# Reshaping a minibinder against a heme-binding protein

The site on this heme-binding protein posed a mixed chemical problem. Leucines and aromatic rings lay beside a glycine-rich loop with exposed backbone, and charged side chains lined the rim. A binder had to cover the nonpolar surface while leaving the polar groups with partners or access to water.

Target sequence: MRKIITHEAAFAALEAGAKKAREICEPSSLAIVDAGGNLLAFMRVDDAALATGDIAEGKAYTALALRSPTSNWLEIVQPGGALFGLEALGGKKPFVVFGGGLPVVTDGKVIGGVGVSGGPVDADVAIATAMTEALQISLA

Starting binder, a helical protein of 76 residues: SSEKEELARKQARSLLYFKLQEAGEEGVDEEKARRVLNMIKKFLTPKDVKEVVKEYKEDGEPVNEELAERYKEALQ

Computed backbone of the complex, before any changes:
């Protein structure tokens, strides 16, 4: 039986992500999608730029849809790369092919995705990592 | 390197996985389906398609089996 990200777990993950964003001073948008790729939870931390919301959602969607961190795609999608143009092949949303999106995995199955946008990619990944760690605790 | 080739195969398999699910839920977008085929054909085999279909059936998820057959034939 596949575990489901509950709204309680999603809320705890948003709180953990917001705490991390504050600690590293990178106002960000934070998104969590469920196993169907539907937005489950979203928070725009104070002062995060307007554009970060759609980007965070796109990262969460992409991490779920392609079942990997969004940073994994950067090299292969470059001009001349085998998957150049991958961004346009998404379903509900274009794929976002740079870092800050992470799949949520339990028992070897991808059950959702998280996405963060606001600062440098390393900061986005650190915040997204805090969110996935909180989800693992909540879903254990 | 062999490591880069293995990563590319995993990446192509993830794209195949996504496309078969999307086509099972929403039907086939022929332009996107052709572009996906062009991307995966250097990395994947008919066996990869069979394995992805099997994974979806075990999970009870929709999969577009007609598109999967087309991909298997094209990848020979």
């Amino acid at each position: 039986m596949r575990k489901i990200i509950t709204h309680e777990a999603a809320f705890a993950a948003l709180e953990a992500g917001a705490k991390k964003a504050r600690e590293i001073c990178e106002p960000s948008s934070l998104a969590i999608v469920d196993a169907g790729g539907n937005l489950l939870a979203f928070m725009r931390v104070d002062d995060a730029a307007l554009a970060t919301g759609d980007i965070a959602e796109g990262k969460a969607y992409t991490a779920l849809a392609l079942r990997s961190p969004t940073s994994n795609w950067l090299e292969i999608v470059q001009p001349g790369g085998a998957l150049f143009g991958l961004e346009a092949l998404g379903g509900k949303k274009p794929f976002v092919v740079f870092g800050g999106g992470l799949p949520v995995v339990t028992d070897g199955k991808v059950i959702g995705g998280v996405g963060v946008s606001g600062g440098p990619v390393d900061a986005d990944v650190a915040i997204a990592t805090a969110m996935t760690e909180a989800l693992q605790i909540s879903l254990a | 390197s062999s490591e880069k080739e293995e990563l590319a195969r995993k990446q192509a398999r993830s794209l195949l996985y996504f496309k078969l699910q999307e086509a099972g839920e929403e039907g086939v977008d022929e332009e996107k389906a052709r572009r996906v085929l062009n991307m995966i054909k250097k990395f994947l085999t008919p066996k990869d398609v069979k394995e992805v279909v099997k994974e979806y059936k075990e999970d009870g998820e929709p999969v577009n089996e007609e598109l999967a057959e087309r991909y298997k034939e094209a990848l020979q």

All structures and outcomes here were computed, so they describe predicted interface quality and were never checked by experiment.

At the start, the binder's first helix laid L15 against target L86 and F18 against target A65, G90 and F95. Its second helix covered target L89, and its third formed salt bridges with target R2, R67 and K109. Each trial mutated the best design so far and was compared with it.

1. L15→D/R35→A came out far behind in the prediction. In the starting design, binder L15 had rested on target L86, while binder R35 had touched target L89 and hydrogen-bonded to the backbone of G85. The variant could not be placed reliably. Burying a carboxylate among nonpolar groups was a plausible penalty, though it could not be separated from the loss of the arginine.

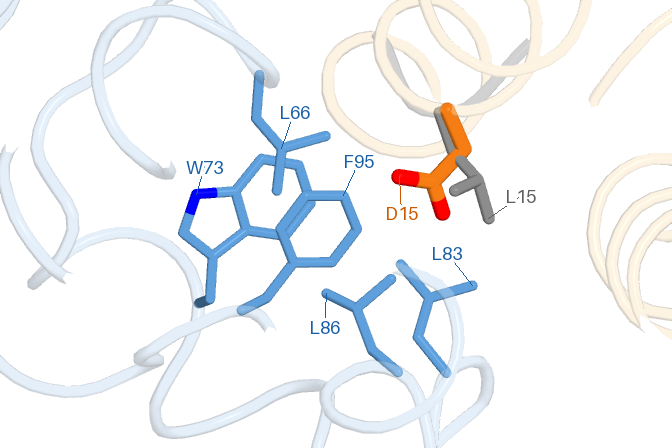
Binder L15→D is overlaid on the earlier pose near target L66, L86 and F95, with the old side chain gray, the new one orange and target residues blue. Dashes in these pictures mark polar contacts in a single prediction; the discussion ignores those that don't recur across predictions.

2. L15→E/F18→Y/K32→Y was strongly disfavored by the calculation. No dependable pose emerged to show what became of the packing by binder L15 and F18, or of the bond from binder K32 to the target G90 backbone. An acid at position 15 was again the suspect, and the tyrosines could not be judged separately.

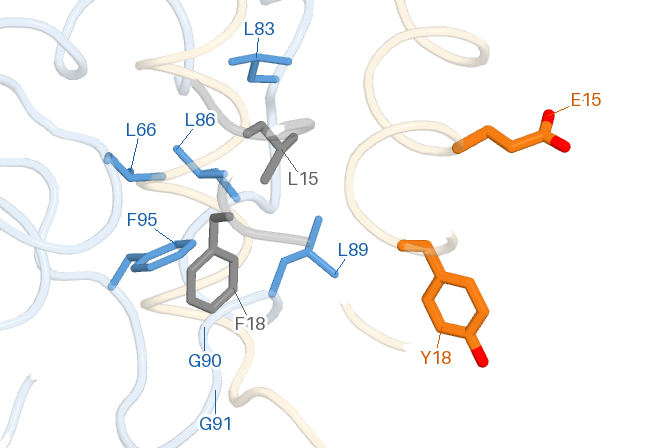
Binder F18→Y and L15→E are overlaid on the earlier pose near target L86, L89, G90 and F95.

3. Q11→G/F18→W was superior by the score and became the best design so far. In the first helix, glycine gave up the glutamine's hydrogen bond to the target N72 backbone and only grazed W73 and L83. Tryptophan kept the phenylalanine's contacts, reached target L89 and G91, and hydrogen-bonded to Y61. Binder L7 also gained packing against target N72 and W73. The larger ring, a closer-seated helix or both may have helped.

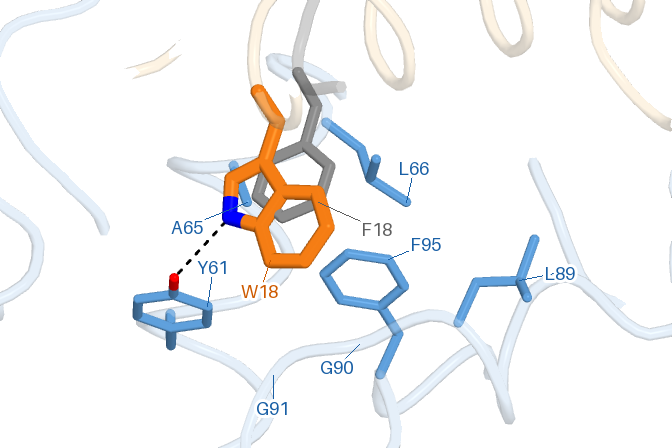
Binder F18→W is shown among target Y61, A65, L89, G90, G91 and F95.

4. L7→M/R35→I came out behind. Methionine in the first helix still met target N72 and W73 but missed I76, and isoleucine in the second lay against target L89 as arginine had. Binder K19 gained backbone hydrogen bonds, but losses that included the packing of binder W18 on target F95 apparently outweighed them.

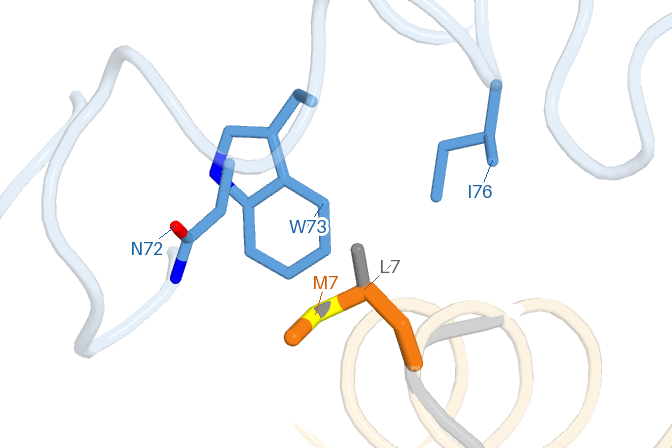
Binder L7→M is shown beside target N72, W73 and I76.

5. K4→M/E55→D left the prediction essentially unchanged and was not kept. Methionine retained contact with target I76 but lost the salt bridge to E75, and the shorter aspartate no longer held target R67. A new bridge from binder E61 to target R2 may have compensated, or these rim pairs may have contributed little.

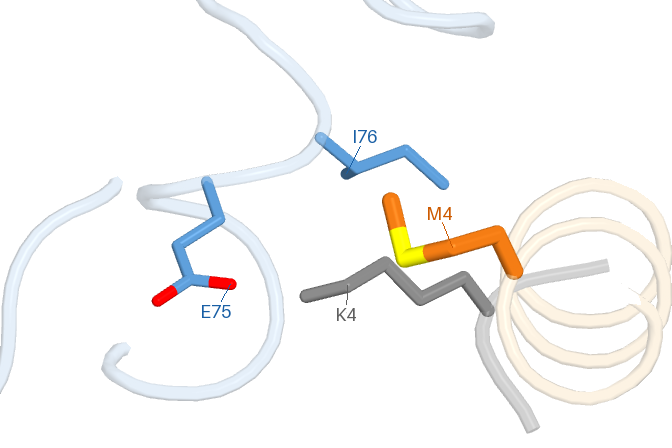
Binder K4→M is shown beside target E75 and I76.

6. W18→H/E31→D was inferior by the score. Histidine preserved the hydrogen bond to target Y61 and the contacts with A65 and F95, but no longer covered L89, G90 or G91. Binder position 31 had no lasting target contact in either form, which pointed to the smaller, more polar ring as the likelier cause.

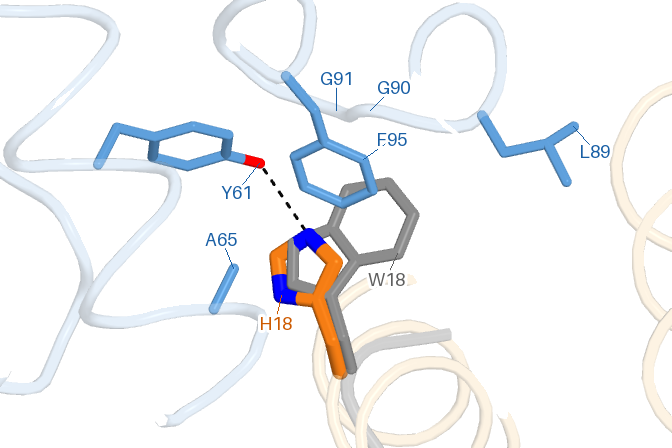
Binder W18→H is shown among target Y61, A65, L89, G90, G91 and F95.

7. The calculation heavily disfavored A8→V/G11→F/S14→W. Binder A8 and G11 had only brushed the target, and binder S14 had hydrogen-bonded to the backbone of target L66. With all three enlarged, the model found no trustworthy arrangement, perhaps because this face of the first helix had too little clearance.

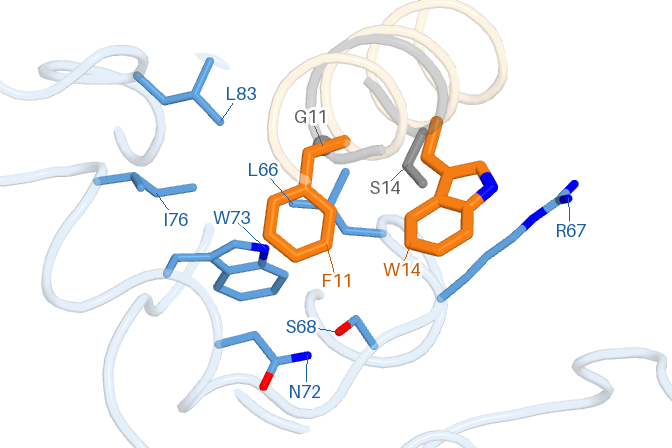
Binder G11→F and S14→W are shown near target L66, R67, N72, W73 and I76.

8. G11→A/D59→E/E61→Y fell far behind in the prediction. Alanine now pressed on target W73. Glutamate in the third helix kept the salt bridge to target K109 but lost the one to R2, while tyrosine, at a previously unengaged loop position, hydrogen-bonded to target R2 and touched target A35. Binder W18 lost target F95, suggesting that the added contacts came with a poorer central fit.

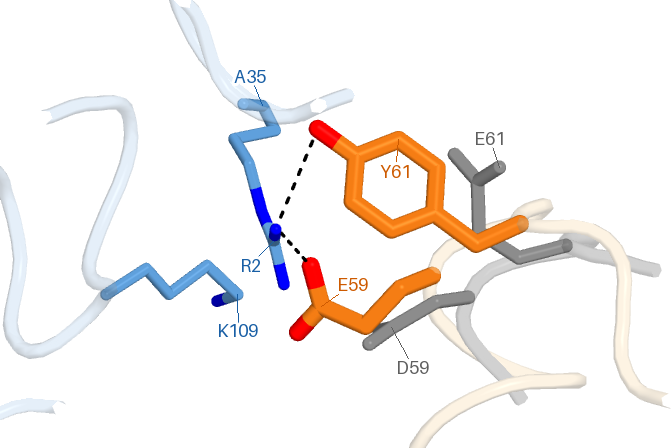
Binder D59→E and E61→Y are shown with target R2, A35 and K109.

9. S14→M/F43→Y proved far inferior by the score. Methionine lay against target L66 and R67 without the serine's backbone hydrogen bond. In a binder loop, tyrosine only skimmed target A82 and L83, where phenylalanine had made solid contact. Crowding at position 14 or looser packing at 43 could have been responsible.

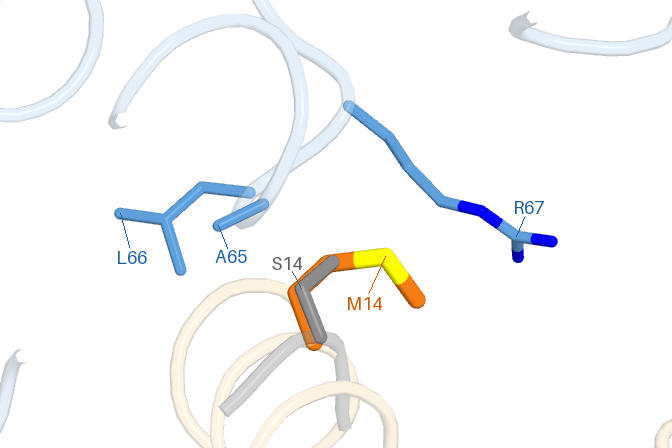
Binder S14→M is shown beside target A65, L66 and R67.

10. K32→R/V36→M/E55→K was strongly disfavored. In the second helix, arginine kept the bond to the target G90 backbone, lost that to G91 and gained contact with L89, which methionine touched as valine had. Lysine at 55 removed the salt bridge to target R67. Losing that bridge had been tolerated in trial 5, so charge repulsion or the added bulk near target L89 seemed more likely explanations.

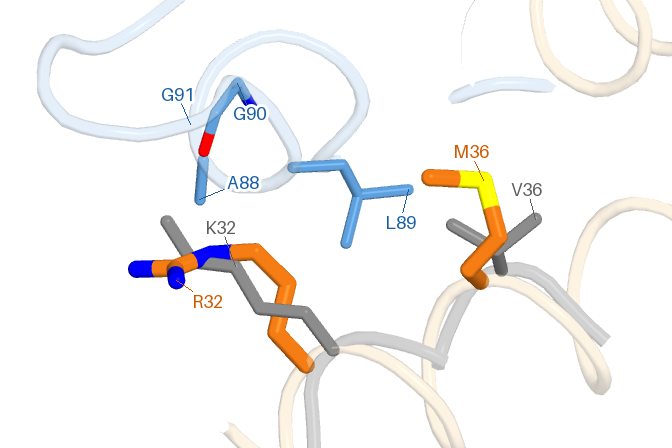
Binder K32→R and V36→M are shown along target A88, L89, G90 and G91.

11. With E3→S/W18→A/K32→L, the design came out behind. Alanine retained only target A65 from the tryptophan's broad footprint. Leucine touched target L89 but could not donate the lysine's hydrogen bonds to the G90 and G91 backbone. Binder position 3 stayed off the interface, so the cost probably lay with the other two mutations.

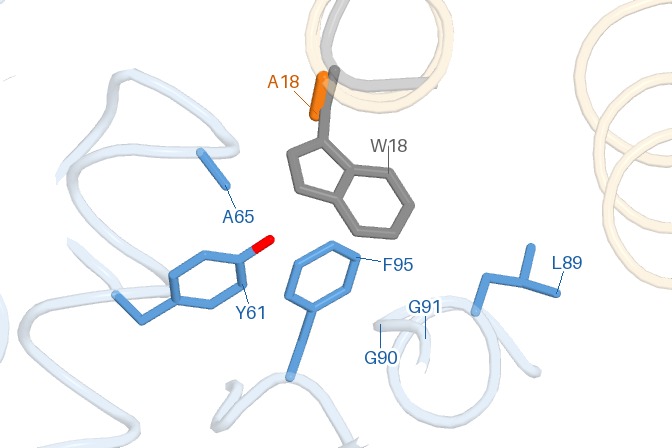
Binder W18→A is shown among target Y61, A65, L89 and F95.

12. S14→A/W18→V was inferior by the score. Alanine stayed against target L66 but lost the hydrogen bond, and valine reached only target A65. Together with the histidine and alanine variants, this suggested that binder position 18 needed a sizable ring to span the surface between target Y61 and G90.

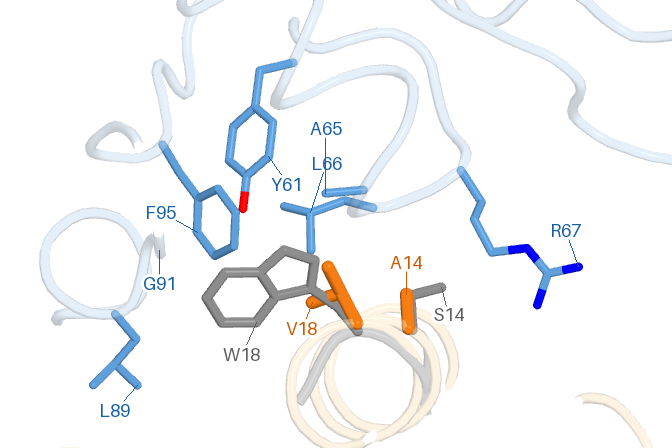
Binder W18→V and S14→A are shown near target Y61, A65, L66 and F95.

13. The calculation favored R13→K/S14→G/W18→Y, and all three mutations were carried forward. Tyrosine kept the hydrogen bond to target Y61, added one to the G91 backbone, and nestled against Y61, A65, G90 and F95. Glycine surrendered the bond to target L66, and binder position 13 made no persistent contact before or after. Removing the serine side chain may have let the ring settle better, but no mutation was tested alone.

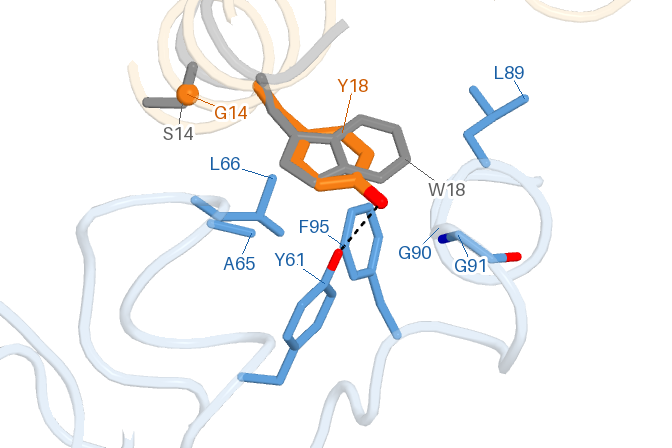
Binder W18→Y and S14→G are shown among target Y61, A65, L66, G91 and F95.

14. L7→V/A8→F came out far behind. Valine touched target N72 as leucine had, and phenylalanine leaned on target I76, which alanine had merely grazed. Binder K32 lost its bond to target G91, though packing was gained elsewhere. These contacts did not readily explain so large a drop.

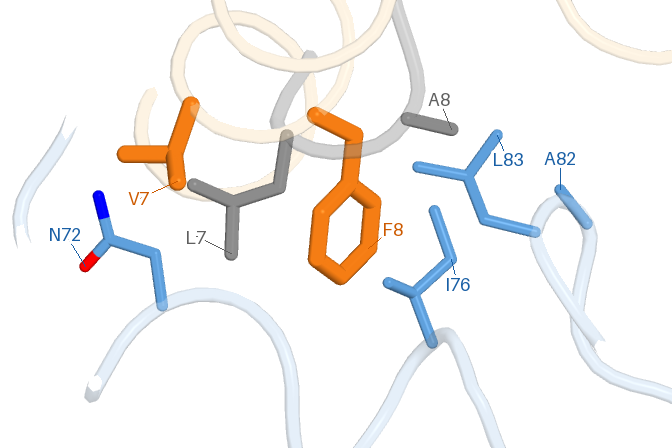
Binder L7→V and A8→F are shown near target N72, I76, A82 and L83.

15. Y18→F/K32→R came out ahead in the prediction and became the best design so far. Phenylalanine kept the packing against target Y61, A65, G90 and F95 without the hydroxyl's hydrogen bonds. Arginine exchanged the lysine's backbone bonds for packing along target L89 and G91. Polar groups must shed water to pair at an interface, and these bonds may not have repaid that cost. Arginine had also appeared in trial 10, so its effect could not be read apart from its companions.

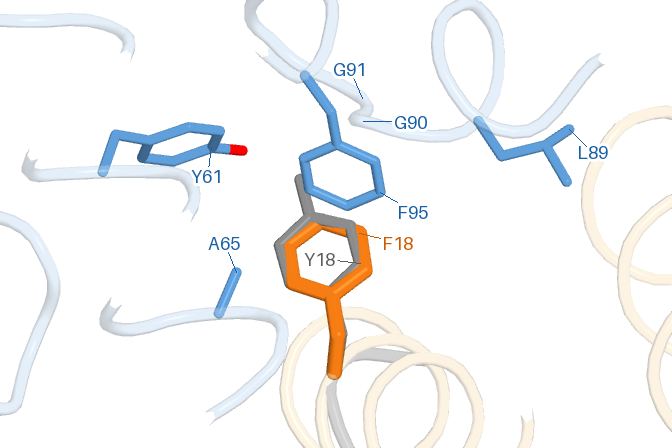
Binder Y18→F is shown among target Y61, A65, G90, G91 and F95.

16. G14→L/Y56→Q was far inferior by the score. Leucine met target L66, R67 and W73 where glycine had made little contact, and glutamine in the third helix lost the tyrosine's faint contact with target R67. Binder L7 left target N72, and binder R32 left target L89 and G91, as might happen if the leucine wedged the surfaces apart.

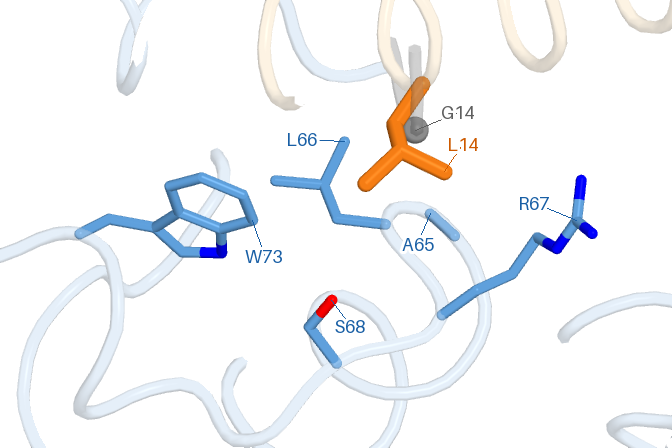
Binder G14→L is shown beside target A65, L66, R67, S68 and W73.

The best design overall came from trial 15. It differed from the start by Q11→G/R13→K/S14→G/K32→R, with position 18 back at phenylalanine. It was far superior to the starting design by the score, and its interface was predicted with confidence.

Final sequence: SSEKEELARKGAKGLLYFKLQEAGEEGVDEERARRVLNMIKKFLTPKDVKEVVKEYKEDGEPVNEELAERYKEALQ

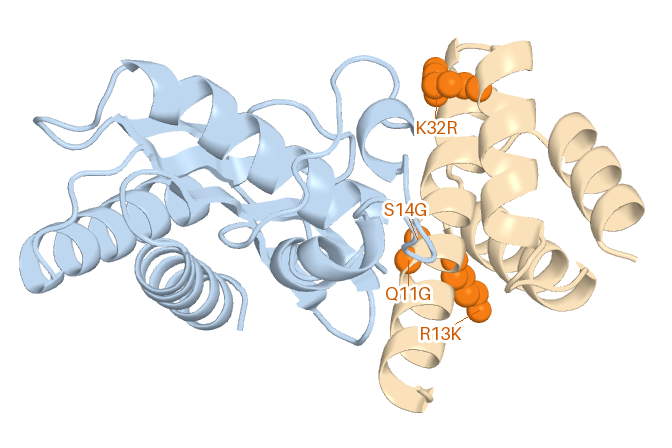
The final complex is shown with the target pale blue, the binder pale orange and the side chains that differ from the start as orange spheres.

For this target, the predictions favored a nonpolar center. Binder position 18 did best with a large aromatic ring against target Y61, A65, G90 and F95, and phenylalanine sufficed without a hydrogen bond. Binder L15, V36 and M39 covered the patch formed by target L83, L86 and L89, with binder R32 and R35 also lying against target L89. On the flanks, binder L7 met target N72, W73 and I76, and binder F43 met target A82.

The calculation also favored glycine at binder positions 11 and 14, probably because the first helix passed close to target W73 and L66. At the rim, the favored design kept complementary charges: binder K4 with target E75, binder E26 with target K92, binder E55 with target R67, and binder D59 and E61 with target R2. Since mutations always came in groups, these preferences remained inferences. The patterns to avoid, as predicted, were an acid at binder position 15, added bulk at 8, 11 or 14, a small side chain or histidine at 18, and possibly a positive charge facing target R67.